User: The target is DNA polymerase III subunit chi from Alteromonadaceae.

Target sequence: MTHVSFYSLTDADDVGHSLSCSLACEAYSKKQRVNVWCADKEQAEAIDELLWQLPTDRFIPHNLVGEGPKGGTPVQVCWQPEQLRPNGTVIVLSNATISNPNGFQHIIDFVPAADAEKALARERYKYYQRAGCTMRFTQADS

Starting minibinder: MSRIEKLAEKSADKLAQVLKANGGDMYPILDVLEKAMVTMSGVIKTEDDFFEFLKYAAKFYKERQ

Backbone model:
Amino acid sequence: MTHVSFYSLTDADDVGHSLSCSLACEAYSKKQRVNVWCADKEQAEAIDELLWQLPTDRFIPHNLVGEGPKGGTPVQVCWQPEQLRPNGTVIVLSNATISNPNGFQHIIDFVPAADAEKALARERYKYYQRAGCTMRFTQADS
Amino acid sequence: MSRIEKLAEKSADKLAQVLKANGGDMYPILDVLEKAMVTMSGVIKTEDDFFEFLKYAAKFYKERQ
Repeated sequence: MTHVSFYSLTDADDVGHSLSCSLACEAYSKKQRVNVWCADKEQAEAIDELLWQLPTDRFIPHNLVGEGPKGGTPVQVCWQPEQLRPNGTVIVLSNATISNPNGFQHIIDFVPAADAEKALARERYKYYQRAGCTMRFTQADS
Repeated sequence: MSRIEKLAEKSADKLAQVLKANGGDMYPILDVLEKAMVTMSGVIKTEDDFFEFLKYAAKFYKERQ
């Protein structure tokens, strides 16, 4: 049973980086393995650095894929679909669709503020819904 | 700055941040140390790496005080 959560982003400049760190922290606290899937290596490096800074009251063990210990870290940051570990939670910052959603327990995705990206997010939502996932939508306050 | 030196700086900054956020309680500091070692274990591979890390981490942490 795969759950898919879409979070609405309210600012055209908001790409969900801080929210992704918060959601990774929540999933880690629930003993979930976490993948953060970024659009490219530059974004992955930015998220990796941000996880050193957030949350401010604790440290979440994390690495860019390929840089951690052989067994991996609870939170791994990647930029290619081949780098995703099965099971657990995946946070999708790449605006790409997970082709086999049933390989994960929880998929976290975003609805960007820009209209073109909203349309693409709606297509991802439909894809997961047709695949039989349990859907949830959360709108951030404006 | 070397890779080890950069990690030492990040670790020192994080320790200072967590101490401030928790009102000086040392228990969260020990938790940060444990979890940061997991993150760094792919980079800190030799005794020389670890010594270098410790040297710089102590230096940077003192600078944040």

All structures and outcomes here are computed predictions, untested by experiment.

What happens with glutamate in place of the binder's Lys35?

Model: Lys35 rests against the target's Tyr28 and Pro61. The predicted effect is strongly negative. Glutamate keeps both contacts and hydrogen-bonds to Tyr28, but binder Val32 leaves target Phe59, and binder Thr39 loses its backbone hydrogen bond to target Asn63. Reversing the charge may shift how the second helix sits.

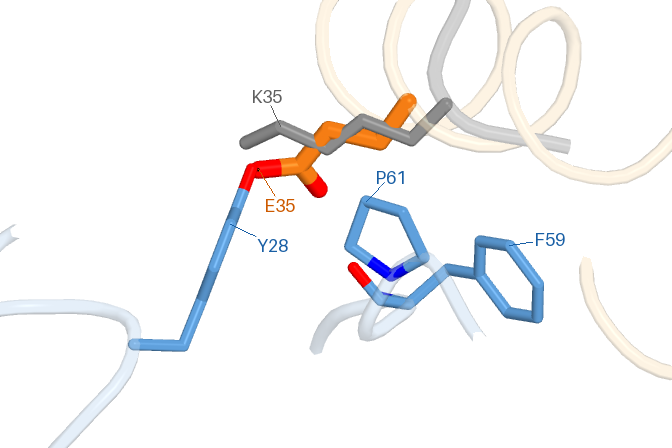
Glutamate in place of Lys35 near target Tyr28, Phe59 and Pro61, with the old side chain gray, the new one orange and target residues blue. In every panel, a dashed line is a polar contact in that particular model; some don't hold up in repeat predictions, and the text doesn't count them.

User: What about phenylalanine in place of Lys14?

Model: From the binder's first helix, Lys14 hydrogen-bonds to the target backbone at Trp52, Pro55 and Arg58, and lies against Trp52 and Phe59. This candidate has a large negative predicted effect and cannot be placed reliably on the target. A likely reason is that a rigid ring cannot reproduce lysine's fit among the backbone oxygens.

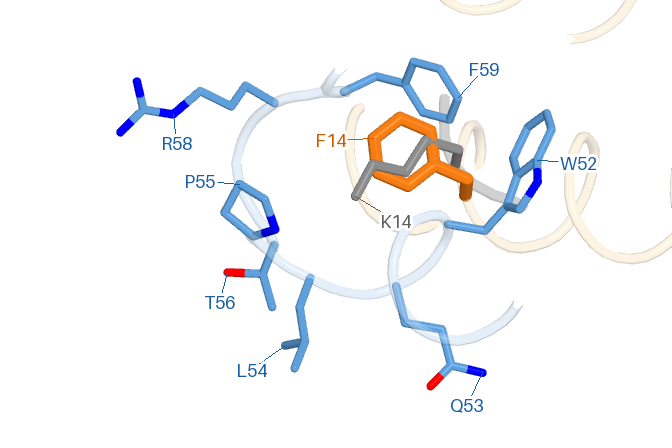
Phenylalanine in place of Lys14, with target Trp52, Pro55, Arg58 and Phe59.

User: And alanine in place of Ser11?

Model: Ser11, on the first helix, only grazes target Trp52. The predicted effect is positive, so this becomes the working design. Alanine also just grazes the ring, but binder Met40 now settles against it. Alanine favors helices and is nonpolar, which may help seat the binder around the tryptophan.

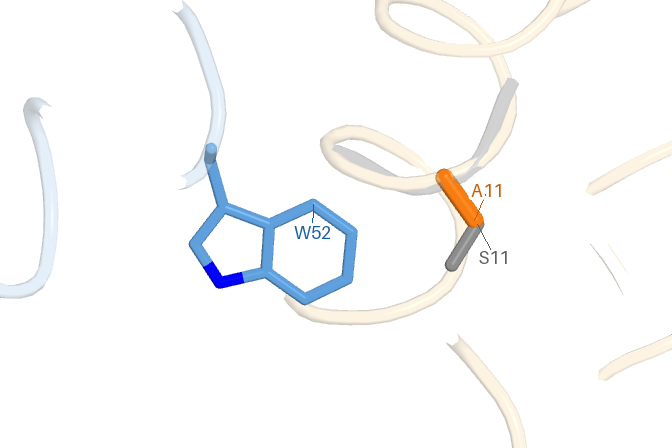
Alanine in place of Ser11, beside target Trp52.

User: With Ala11 kept, how does tryptophan in place of Ala36 fare?

Model: Ala36, on the second helix, sits against target Phe59. The prediction is strongly negative. The new ring touches both Phe59 and Trp52 of the target, while binder Met40 loses contact with Trp52. It probably crowds a closely fitted patch.

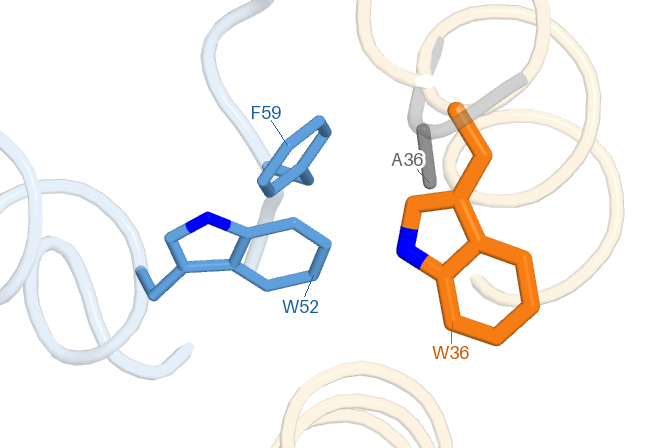
Tryptophan in place of Ala36, with target Trp52 and Phe59.

User: What does tyrosine in place of Ser41 do?

Model: Ser41, also on the second helix, scarcely reaches target Pro69. The predicted effect is negative by a wide margin. Tyrosine lies against Pro69, and binder Val38 gains target Thr73, while binder Val32 loses target Arg58. These changes do not readily explain so large a setback.

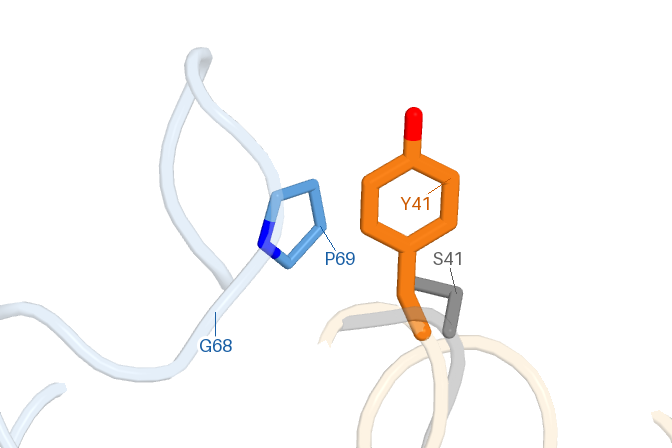
Tyrosine in place of Ser41, near target Gly68 and Pro69.

User: How about glutamate in place of Lys14?

Model: The lysine donates hydrogen bonds to the target backbone at Trp52, Pro55 and Arg58. The predicted effect is strongly negative, and no dependable binding arrangement emerges. Backbone oxygens carry partial negative charge, so they would be expected to repel a carboxylate.

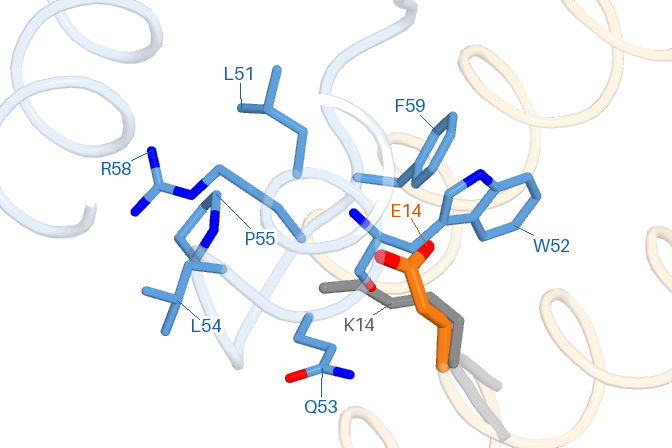
Glutamate in place of Lys14, laid onto the earlier design's pose near target Trp52, Pro55, Arg58 and Phe59.

User: What follows from methionine in place of Lys10?

Model: Lys10, on the first helix, forms a salt bridge with target Glu49 and leans on target Trp52. The predicted effect is neutral, and the working design keeps lysine. Methionine touches both residues without the salt bridge. Binder Arg3 gains salt bridges to target Asp48 and Glu67, while some second-helix packing disappears, so gains and losses may cancel.

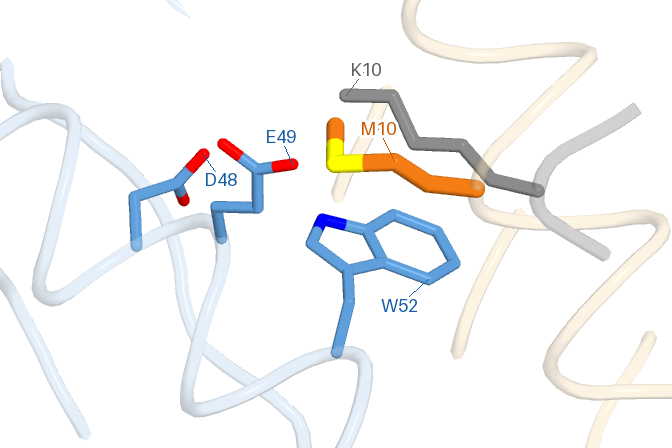
Methionine in place of Lys10, with target Asp48, Glu49 and Trp52.

User: And valine in place of Lys14?

Model: Besides bonding to the target backbone, the lysine runs alongside target Trp52 and Phe59. A large negative effect is predicted. Valine still touches both rings but cannot make the hydrogen bonds, and binder Thr39 loses its bond to target Asn63. Despite some new contacts elsewhere, nonpolar packing alone appears insufficient here.

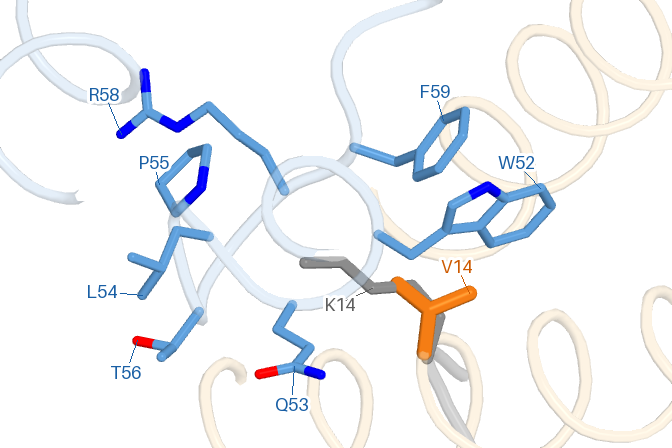
Valine in place of Lys14, near target Trp52, Pro55, Arg58 and Phe59.

User: What about leucine in place of Val38?

Model: Val38, on the second helix, contacts target Pro61. The prediction is essentially unchanged, so valine stays. Leucine keeps Pro61 and extends to target Pro69, and binder Lys35 picks up target Phe59. There seems to be room for a longer side chain, but little benefit.

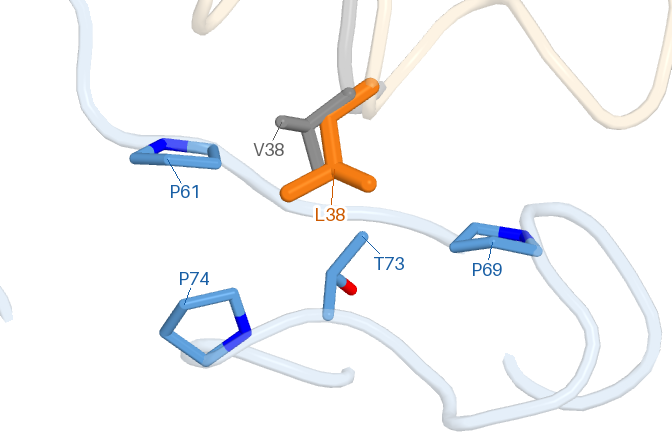
Leucine in place of Val38, among target Pro61, Pro69, Thr73 and Pro74.

User: How does the candidate with serine in place of Lys14 do?

Model: Lysine reaches past target Trp52 and Phe59 to bond with the target backbone. The predicted effect is heavily negative. Serine only brushes those rings and makes none of the bonds, and several second-helix contacts vanish, though binder Arg3 gains salt bridges. A hydroxyl can donate a hydrogen bond, but this side chain is probably too short.

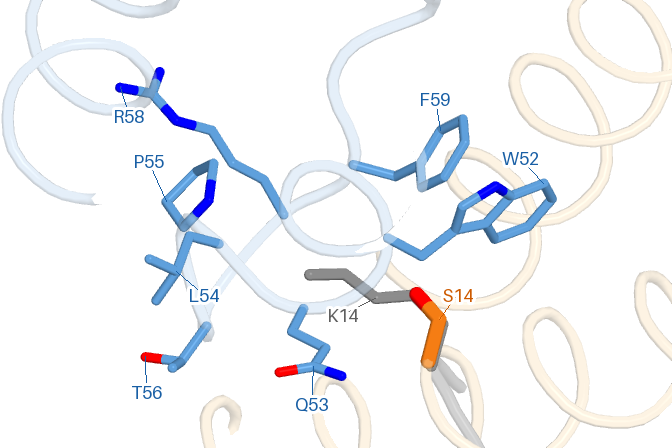
Serine in place of Lys14, with target Trp52, Pro55, Arg58 and Phe59.

User: And arginine in place of Lys14?

Model: Lysine's charged tip meets the backbone of target Trp52, Pro55 and Arg58. Here too the predicted effect is strongly negative. Arginine keeps those bonds and adds one to the backbone of target Gln53, but leaves target Phe59. Binder Gln17 loses target Gln53 and Thr56, and binder Val18 loses target Arg58. The broader group seems to displace its neighbors, suggesting that shape matters as well as charge.

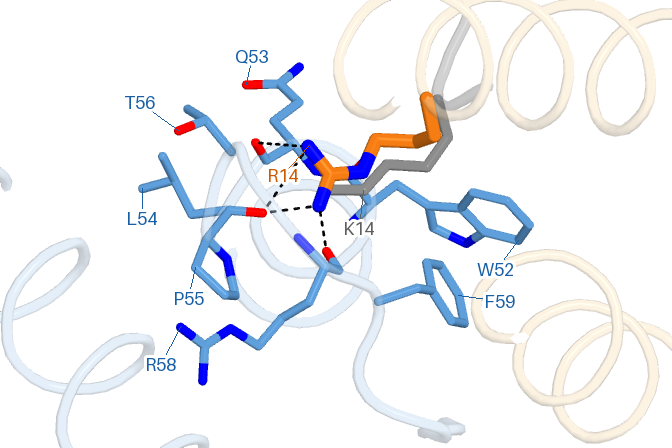
Arginine in place of Lys14, near target Trp52, Gln53, Pro55, Thr56 and Arg58.

User: What happens with lysine in place of Gln17?

Model: Gln17, on the first helix, hydrogen-bonds to the backbone of target Gln53 and rests on target Thr56. The predicted effect is negative. Lysine loses the bond and hardly meets Thr56, while binder Val18 parts from target Arg58. The amide probably fits this stretch of backbone better.

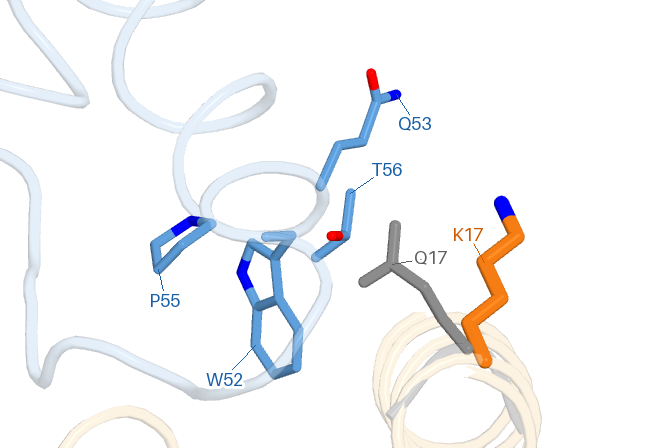
Lysine in place of Gln17, with target Trp52, Gln53, Pro55 and Thr56.

User: What does glutamate in place of Lys35 do now that the binder has Ala11?

Model: In the working design, Lys35 lies against target Pro61. The predicted effect is again strongly negative. Glutamate contacts target Tyr28, Phe59 and Pro61, with a hydrogen bond to Tyr28 and a salt bridge to target Arg58. However, binder Asn22, Val32 and Thr39 lose target Asp57, Phe59 and Trp52, respectively. The local gains may pull the wider interface out of alignment.

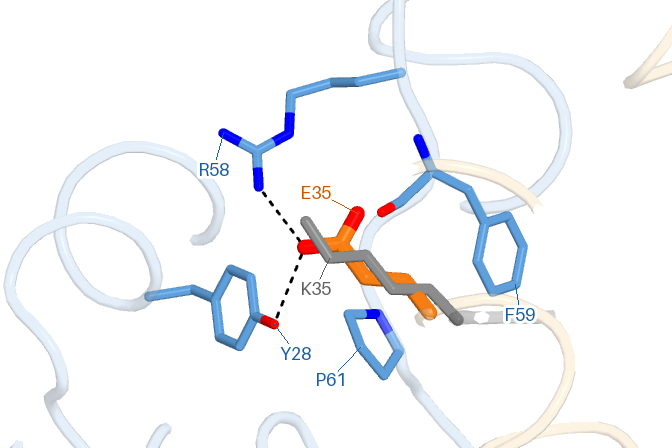
Glutamate in place of Lys35, among target Tyr28, Arg58, Phe59 and Pro61.

User: How about glutamine in place of Met40?

Model: Met40, on the second helix, nestles against target Trp52. This substitution has a large negative predicted effect. Glutamine only skims the ring, and binder Val32, Ala36 and Val38 lose target Arg58, Phe59 and Pro61, respectively. Although similar in length, a polar amide probably suits this aromatic patch less well.

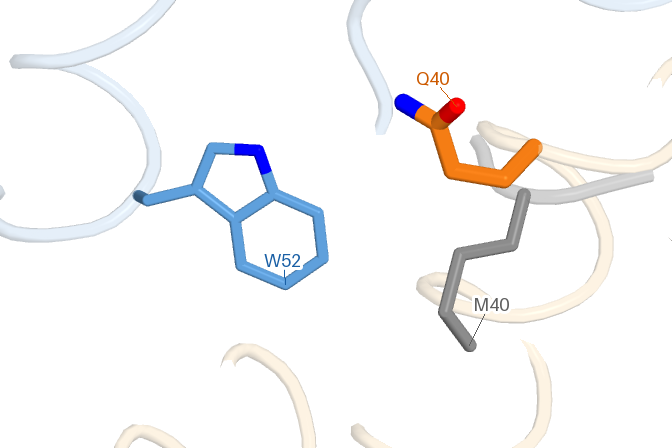
Glutamine in place of Met40, beside target Trp52.

User: And methionine in place of Val18?

Model: Val18, on the first helix, touches Asp57 and Arg58 in a target loop. The prediction comes out strongly negative. Methionine keeps both contacts, but binder Ala21 and Asn22 let go of Asp57, even as binder Arg3 gains a salt bridge to target Glu67. The longer side chain may hold the helix end away from the loop.

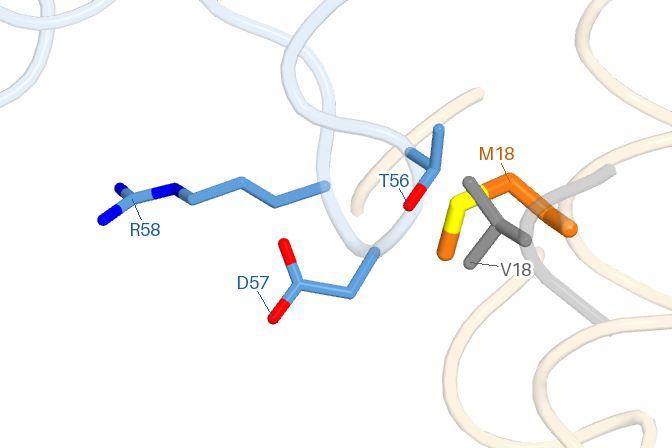
Methionine in place of Val18, near target Thr56, Asp57 and Arg58.

User: What about alanine in place of Val32?

Model: Val32, on the second helix, sits against target Arg58 and Phe59. The predicted effect is positive, and the substitution joins the working design. Alanine makes only glancing contact with Phe59, while binder Ala36 now reaches target Trp52. A smaller, helix-favoring residue may let this helix settle closer.

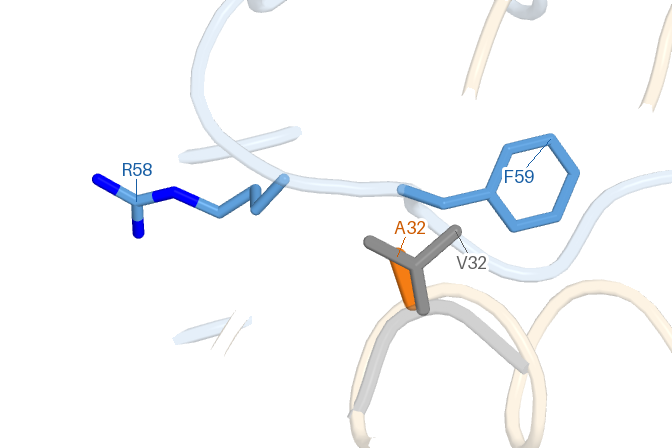
Alanine in place of Val32, with target Arg58 and Phe59.

User: Which design is best overall?

Model: It has alanine in place of both Ser11 and Val32. Their combined predicted effect is strongly positive relative to the start, and the interface is modelled with confidence.

Final sequence: MSRIEKLAEKAADKLAQVLKANGGDMYPILDALEKAMVTMSGVIKTEDDFFEFLKYAAKFYKERQ

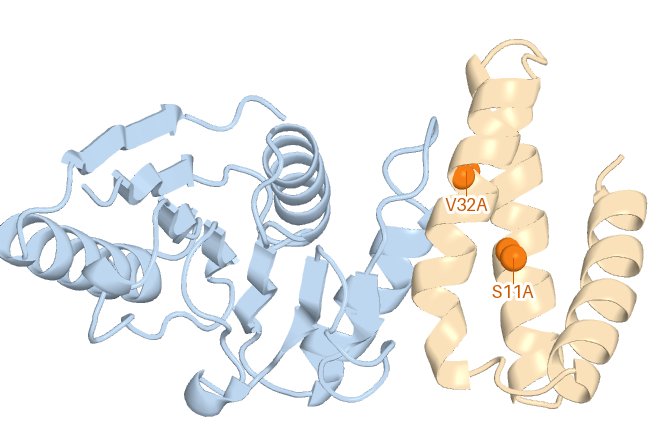
The whole final complex, with the target pale blue, the binder pale orange and the side chains that differ from the start as orange spheres.

User: What does this target want from a binder?

Model: The predictions favor close nonpolar packing around the target's Trp52 and Phe59, together with hydrogen bonds to the nearby backbone. Binder Lys14 supplies both, and none of the replacements tried comes close. Further along the first helix, Gln17 and Asn22 bond to the backbone of target Gln53 and Asp57, with compact binder Val18 and Ala21 against the loop.

On the binder's second helix, they favor small Ala36 and nonpolar Met40 at the aromatic patch, and lysine over glutamate at 35. Binder Thr39, never varied, touches both rings and bonds to target His62 and Asn63. Alanine is preferred at binder positions 11 and 32, while 10 tolerates methionine and 38 leucine.

The predictions argue against added bulk at binder positions 18, 36 and 41, lysine at 17 and glutamine at 40. They also suggest judging a substitution across the whole interface, since new local contacts often come with losses elsewhere.